Reading an antibody interface on a DUF1902 protein

The surface this antibody covers, on a DUF1902 domain-containing protein from Hyphomicrobiales, spans a helix, neighbouring strands and loops, and the N-terminus. The heavy chain (HC) lies mainly along the helix, while the light chain (LC) meets the N-terminus and nearby strands.

Target: MQTLQSVRVVILNDGGQWIAQCLEHDICAMANNLDTLQSRLEVAIEAELELCKSEGRDLSSLPQAPAHFFTLWDKRSNFDKSEMIDGVGYQMALCA

Starting antibody: VH: EVQLVESGGGLVQPGGSLRLSCAASGFTISSSKMHWVRQAPGKGLEWVARIHPDGSYARYADSVKGRFTISADTSKNTAYLQMNSLRAEDTAVYYCAREQWISLLTPSEEWYWGQGTLVTVSS VL: DIQMTQSPSSLSASVGDRVTITCRASQDLYVNELNYLAWYQQKPGKAPKLLIYWENKLASGVPSRFSGSGSGTDFTLTISSLQPEDFATYYCQQYAFTPWTFGQGTKVEIK

A model of the two together, with the target as the first chain:
Amino acid sequence: MQTLQSVRVVILNDGGQWIAQCLEHDICAMANNLDTLQSRLEVAIEAELELCKSEGRDLSSLPQAPAHFFTLWDKRSNFDKSEMIDGVGYQMALCA
Amino acid sequence: EVQLVESGGGLVQPGGSLRLSCAASGFTISSSKMHWVRQAPGKGLEWVARIHPDGSYARYADSVKGRFTISADTSKNTAYLQMNSLRAEDTAVYYCAREQWISLLTPSEEWYWGQGTLVTVSS
Amino acid sequence: DIQMTQSPSSLSASVGDRVTITCRASQDLYVNELNYLAWYQQKPGKAPKLLIYWENKLASGVPSRFSGSGSGTDFTLTISSLQPEDFATYYCQQYAFTPWTFGQGTKVEIK
Repeated sequence: MQTLQSVRVVILNDGGQWIAQCLEHDICAMANNLDTLQSRLEVAIEAELELCKSEGRDLSSLPQAPAHFFTLWDKRSNFDKSEMIDGVGYQMALCA
Repeated sequence: EVQLVESGGGLVQPGGSLRLSCAASGFTISSSKMHWVRQAPGKGLEWVARIHPDGSYARYADSVKGRFTISADTSKNTAYLQMNSLRAEDTAVYYCAREQWISLLTPSEEWYWGQGTLVTVSS
Repeated sequence: DIQMTQSPSSLSASVGDRVTITCRASQDLYVNELNYLAWYQQKPGKAPKLLIYWENKLASGVPSRFSGSGSGTDFTLTISSLQPEDFATYYCQQYAFTPWTFGQGTKVEIK
């Protein structure tokens, strides 16, 4: 039985590079523009789901993001976007 | 104007091969997830395959896994479905579809479907 | 795989009637305040046309007589006043999980 999961994603720009970091599970992607970033994030999530499945685990087996990303989420912009990949609903927000 | 135009369908014998094309206009396929969905005559809709925008990840229905390959050529703005080892149950209209893609910087984009191309697998 | 079950399989109605079609998902489709459920209209020989996504959001160019409701596993498509062009087959679809799965369809026929 498949289960919907929810993750929060901090998106920030560091020196001209865009970073997407999931909070509940330590999955990260980087790109030089936001559309490429979102695609790479979905591929990273998909790859982790496949790896976990092949090893009889789920995403809960991954550690959380480094703690400072959680404080960045608290400073997020008002524009949150939700999307879906393979039963993982992810909420993206721009952070300073 | 977003348009998706499928081509490459036709009559083929069991065990044969076909390649379907989905020519996109009004958007770049490098910005969308692309899908193939089929409909057997008089039947409902069955999802077949998906590819991510950069061609890096593909997913397939169990019924076609190992026989079909989805791909994309961004220089031609075209998605493809290579169908090998075709069977009678693969007979269907094959639709190409663009998945809705929402990002922080772009407005919501709606799904679009092509008009389909008929594949008939028969002796 | 997520099973999608529509009811009824077919119905007969007259122009001006209010029509409801139901769809049940074998699993919850609600996450992050959204239901990942869509409705399509299909006429013979034509591609499916998106009517509704996120359970209740009307697609561009779709008349306001179409509406969606429900949550979680139980969903309804309503046509408030059936028009001649609405005689078609309607499909629900979940897009929360891969593979995408569709209901078996509901044919709406003229009475």

All structures and outcomes here are computed, with no experiment behind them. Antibody residues carry HC or LC and are numbered sequentially along each chain; residues without a prefix belong to the target. Each mutant is made from and compared with the working design, the best so far.

HC R59 forms salt bridges with E46 and D86, and LC T98 hydrogen-bonds to D86. Do HC R59->D and LC T98->K improve, impair or maintain binding? They are predicted to impair it. LC K98 only rests against D86, and the bridges vanish. HC D59 puts an acid beside D86, a plausible source of repulsion.

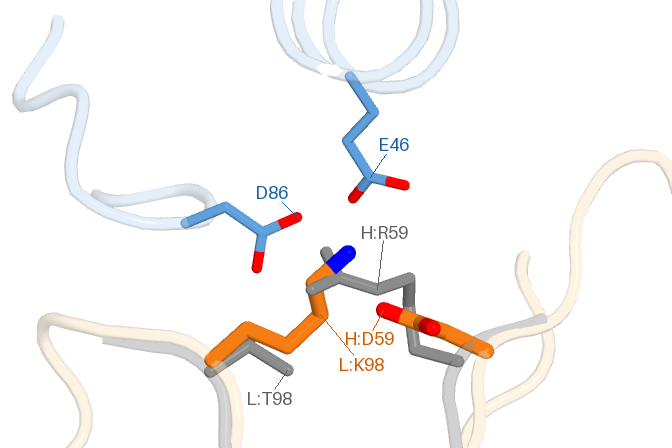
HC R59->D and LC T98->K with E46 and D86, old side chains in gray, new in orange and target residues in blue. Each close-up shows one of several predicted models, with close polar atoms joined by dashes; the description keeps to bonds found in a majority of the models.

HC I102 touches K81 and E83, its backbone bonding to Q38 and E83. LC A96 touches M84 and shares a backbone hydrogen bond with G87. What is the verdict on HC I102->F with LC A96->V? About neutral, by prediction. The valine adds L4, while the phenylalanine keeps only E83 packing, so gain and loss may cancel. Neither is kept.

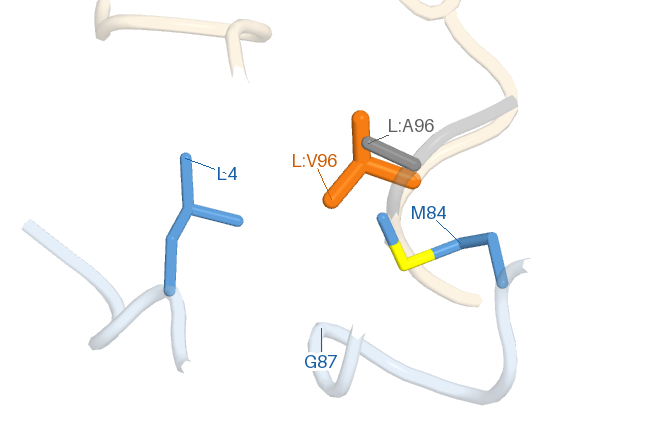
LC A96->V with L4, M84 and G87.

LC Y95 grazes M84, and LC T98 bonds to D86. Should we expect LC Y95->T and LC T98->D to boost binding? No, expect a steep decline. No reliable pose emerges, so repulsion between the new aspartate and D86 is only a guess.

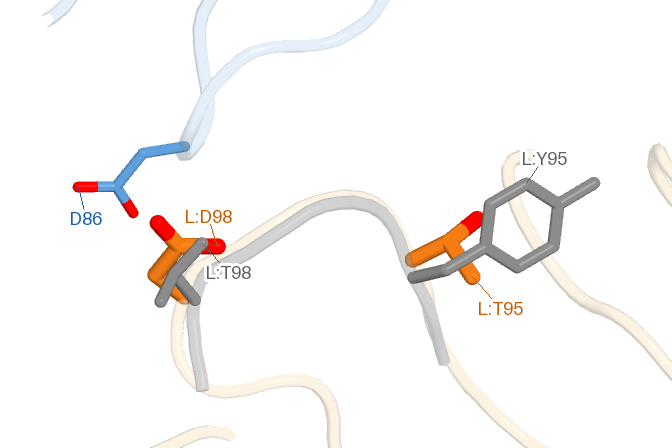
LC T98->D and LC Y95->T with D86.

HC T106 has no steady partner, and LC Y36 lies against M84. Should HC T106->R and LC Y36->R go into affinity maturation? They are optional: predicted binding hardly moves, and we leave them out. HC R106 bridges to D35 and LC R36 still meets M84, but lost hydrogen bonds to G89 and D86 may offset the gain.

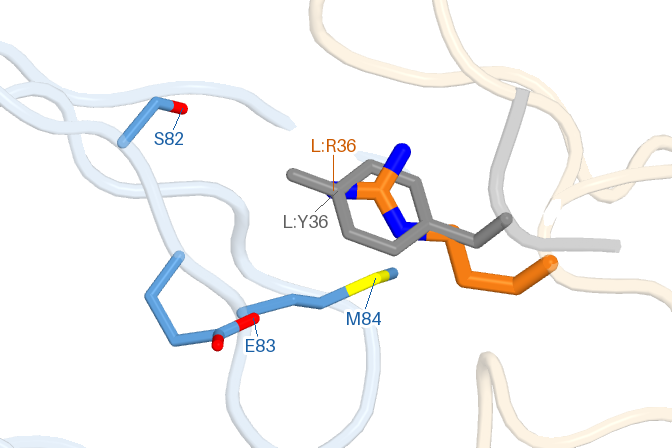
LC Y36->R with S82, E83 and M84.

HC K33 bridges to E42, HC S56 brushes V43, HC W101 covers Q38, S39 and E42, and HC I102 meets K81 and E83. What is the likely effect of HC K33->N, HC S56->F, HC W101->R and HC I102->L? No real predicted change, so the working design stays. The asparagine hydrogen-bonds to E42, the leucine preserves the old contacts, and the phenylalanine finds no partner. The arginine bridges to E42 and E83, perhaps replacing the lysine's charge.

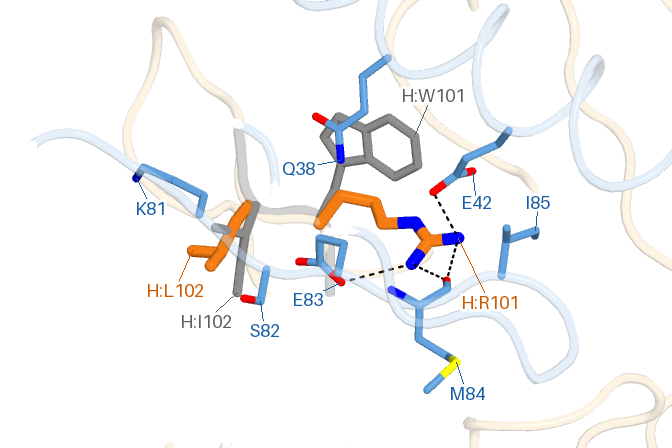
HC W101->R and HC I102->L with Q38, E42, K81 and E83.

HC Y57 lies across V43, E46 and A47, while LC A96 meets M84 and G87. Do HC Y57->F and LC A96->L bring stronger binding? No, modelled binding weakens greatly, leaving no dependable pose. Leucine may be too bulky where valine is tolerated, though the missing tyrosine hydroxyl could also matter.

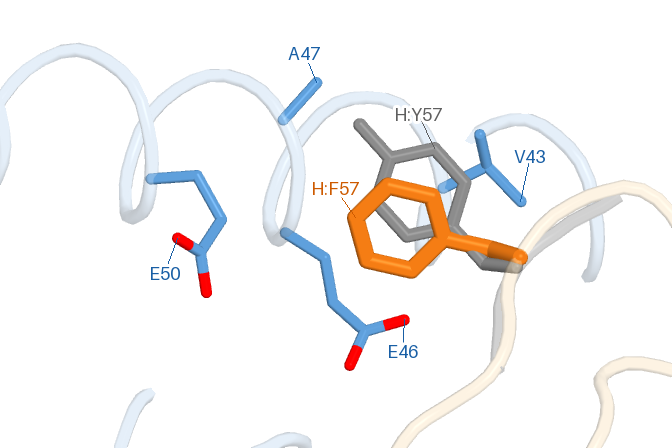
HC Y57->F with V43, E46, A47 and E50.

HC W101 covers the helix, HC S103 bonds to D35, HC L104 touches I11 and M92, and LC T98 bonds to D86. Would you estimate that HC W101->L, HC S103->G, HC L104->F and LC T98->L improve, impair or maintain binding? They are predicted to improve it, and all four enter the working design. HC F104 reaches L34, F79 and L94, and HC L101 touches S39. The backbones of HC G103 and LC L98 bond to Q38 and D86, respectively. An aromatic ring plausibly suits that hydrophobic patch, but no mutant isolates its contribution.

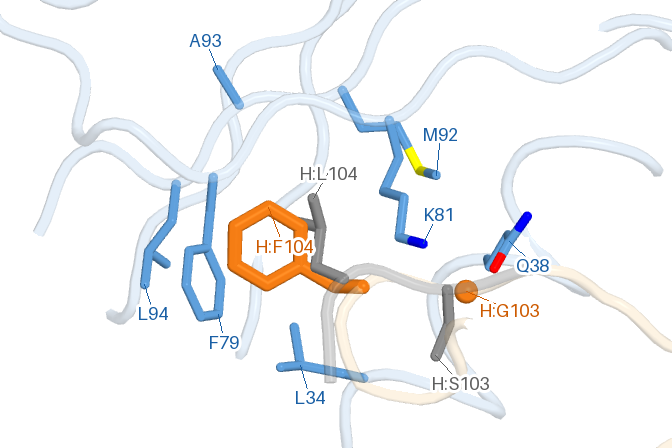
HC L104->F and HC S103->G with L34, Q38, F79 and L94.

HC R59 bridges to E46 and D86, LC Q27 bonds to the Q2 backbone, LC Y30 skims L4, and the LC L98 backbone bonds to D86. Your verdict on HC R59->Y, LC Q27->Y, LC Y30->N and LC L98->P? Strongly detrimental in the prediction, with no trustworthy pose. Tyrosine lacks arginine's charge and proline has no backbone NH to donate, so the hold on D86 may suffer twice.

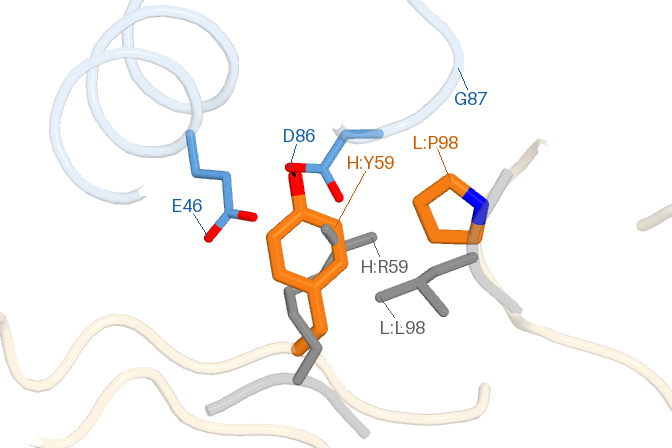
HC R59->Y and LC L98->P with E46, D86 and G87.

HC H52 contacts E42, V43 and E46, HC L101 touches S39, and HC R59 and LC L98 both hold D86. Should we expect a boost from HC H52->V, HC R59->E, HC L101->K and LC L98->K? No, expect a large drop. The antibody cannot be placed with confidence, but once again an acid replaces the arginine facing E46 and D86, which probably contributes.

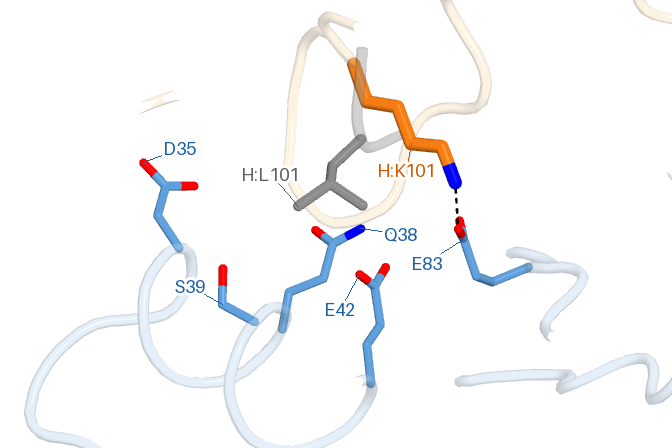
HC L101->K with Q38, S39 and E42.

Neither HC S31 nor HC G55 touches the target steadily. Do HC S31->N and HC G55->Q belong in affinity maturation? Yes, they raise predicted binding, and both join the working design. HC N31 meets D35, and HC Q55 lies against R40 and V43. Nearby, HC D54 gains a salt bridge to R40, and HC H52 moves its hydrogen bond from E46 to E42. Wider coverage of the helix is the likely reason.

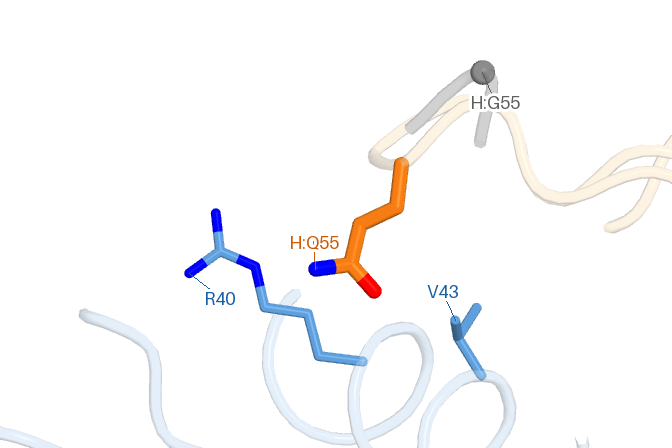
HC G55->Q with R40 and V43.

HC F104 now nestles among I11, L34, F79, M92 and L94. HC Q55 meets R40 and V43, LC L34 grazes S82, and LC Y36 touches M84. What effect is likely from HC Q55->M, HC F104->K, LC L34->R and LC Y36->L? A loss in predicted binding. The methionine and leucine keep the old partners, and the arginine has none. The lysine merely brushes K81, making the vacated hydrophobic patch the main suspect.

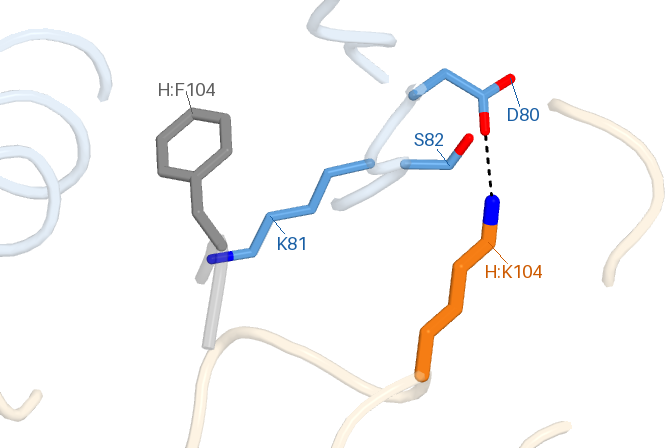
HC F104->K with D80, K81 and S82.

HC N31 touches D35, HC H52 holds E42 and V43, the HC I102 backbone bonds to E83, and LC N32 bonds to S6 and G89. Do HC N31->D, HC H52->N, HC I102->F and LC N32->V give stronger binding than the working design? No, computed binding is far weaker. The pose changes, with HC N52 at D80 and LC V32 on W18, perhaps because the lost hydrogen bonds help position both chains.

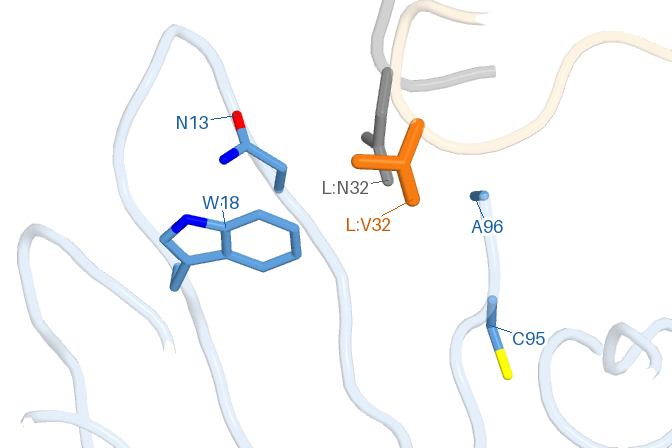
LC N32->V with N13 and W18.

HC K33 holds E42 and the M84 backbone, HC I102 bonds to E83, HC F104 fills the hydrophobic patch, and LC Y36 meets M84. Will HC K33->H, HC I102->L, HC F104->P and LC Y36->H improve, impair or maintain binding? The prediction is severe impairment. In a different pose, HC H33 meets N78, HC P104 meets D80 and K81, and LC H36 touches F79. Losing the salt bridge and aromatic anchor together may explain the move.

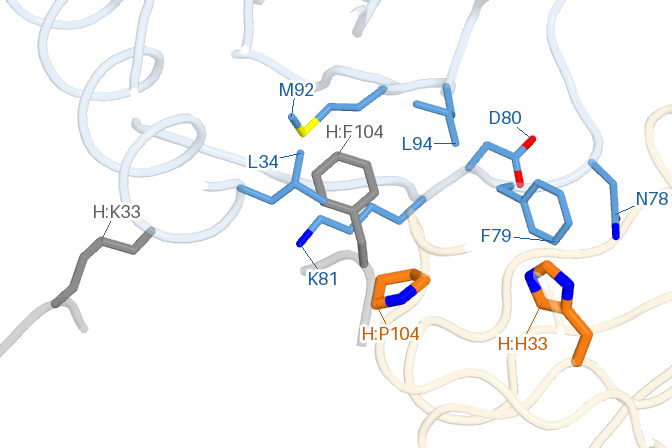
HC F104->P and HC K33->H with N78, F79, D80 and K81.

HC Y57 covers V43, E46 and A47, HC I102 and HC F104 hold E83 and the hydrophobic patch, and LC L29 skims L4. How would you judge HC Y57->D, HC I102->M, HC F104->L and LC L29->Y? Highly detrimental, as modelled. The antibody shifts, leaving HC D57 near the like-charged D80 and HC L104 against L34, D35 and Q38. Leucine serves there in the starting design, so the acid replacing a ring beside E46 seems the likelier cause.

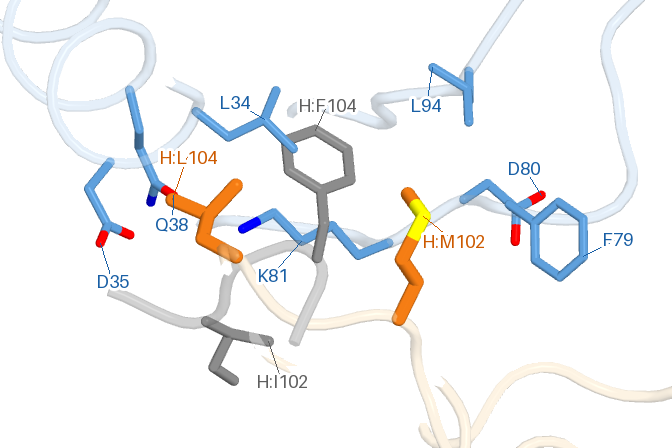
HC F104->L and HC I102->M with L34, D35, Q38 and K81.

HC K33 bridges to E42, LC V31 touches L4 and S6, LC Y95 grazes M84, and LC F97 lies against Q2, T3, L4 and G87. Can we expect a boost from HC K33->Q, LC V31->T, LC Y95->F and LC F97->Y? No, expect a sharp fall. The pose changes, putting LC Y97 on S77 while the other three make only glancing contact. An uncompensated loss of charge, or added polarity near L4, could be responsible.

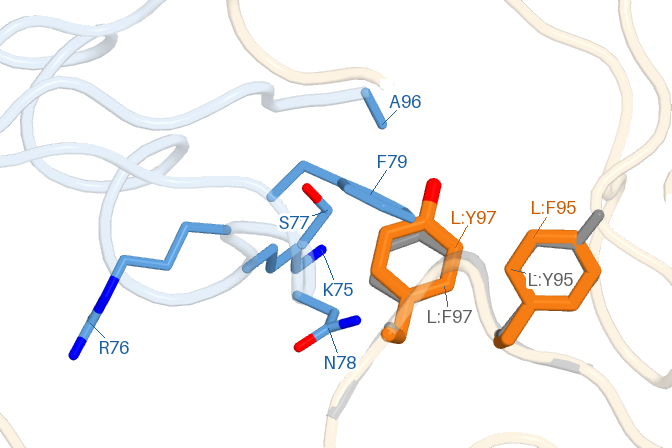
LC F97->Y and LC Y95->F with S77, N78 and F79.

LC A96 bonds to the G87 backbone, and LC F97 covers the target's N-terminus. Should LC A96->R and LC F97->H go forward to maturation? No, they badly undermine predicted binding. The arginine keeps the backbone bond. The histidine touches G87 and bonds to the D86 backbone but lets go of Q2, T3 and L4, suggesting that a polar contact poorly replaces this packing.

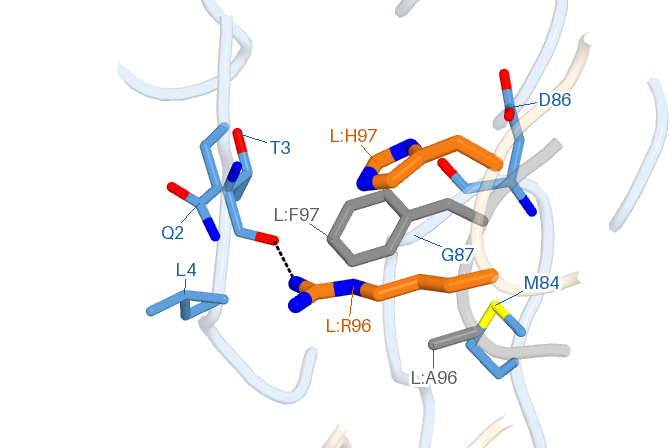
LC F97->H and LC A96->R with Q2, T3, L4, D86 and G87.

LC Y36 rests on M84, and LC F97 sits between the N-terminus and G87. What is the likely effect of LC Y36->L with LC F97->W? A large predicted loss, with no credible pose to explain it. The same leucine retains M84 in an earlier mutant, so tryptophan's bulk is a reasonable, unproven suspect.

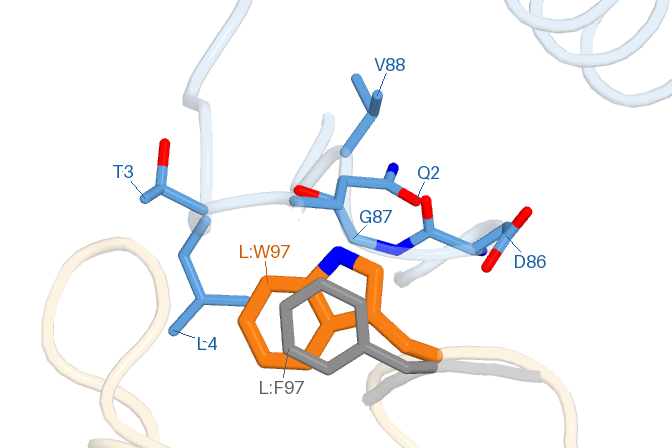
LC F97->W with Q2, T3, L4 and G87.

The best design overall thus carries HC S31->N, HC G55->Q, HC W101->L, HC S103->G, HC L104->F and LC T98->L. It is predicted to bind better than the start, with a confidently modelled interface.

Final antibody: VH: EVQLVESGGGLVQPGGSLRLSCAASGFTISNSKMHWVRQAPGKGLEWVARIHPDQSYARYADSVKGRFTISADTSKNTAYLQMNSLRAEDTAVYYCAREQLIGFLTPSEEWYWGQGTLVTVSS VL: DIQMTQSPSSLSASVGDRVTITCRASQDLYVNELNYLAWYQQKPGKAPKLLIYWENKLASGVPSRFSGSGSGTDFTLTISSLQPEDFATYYCQQYAFLPWTFGQGTKVEIK

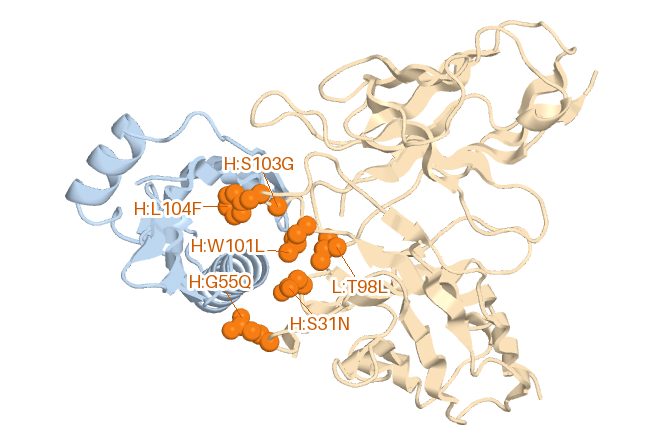
The whole final complex, target in pale blue and antibody in pale orange, with side chains that differ from the start as orange spheres.

So what does this target want? The predictions favor positive charge facing its acids: HC K33 at E42, HC R50 at E46, and HC R59 at E46 and D86. They favor broad coverage of the helix, with rings at HC 52 and HC 57, neutral amides at HC 31 and HC 55, and HC D54 opposite R40. The patch around L34, F79 and L94 suits a hydrophobic HC 104, best seen as phenylalanine alongside HC L101 and HC G103. On the light chain, they favor LC F97 against the N-terminus, a small residue at LC 96, and hydrogen bonds from LC N32 and the LC L98 backbone.

They argue against acids at HC 57 or HC 59, lysine or proline at HC 104, bulk at LC 96, and even aromatic replacements for LC F97. Since every mutation comes with others, each of these preferences remains an inference.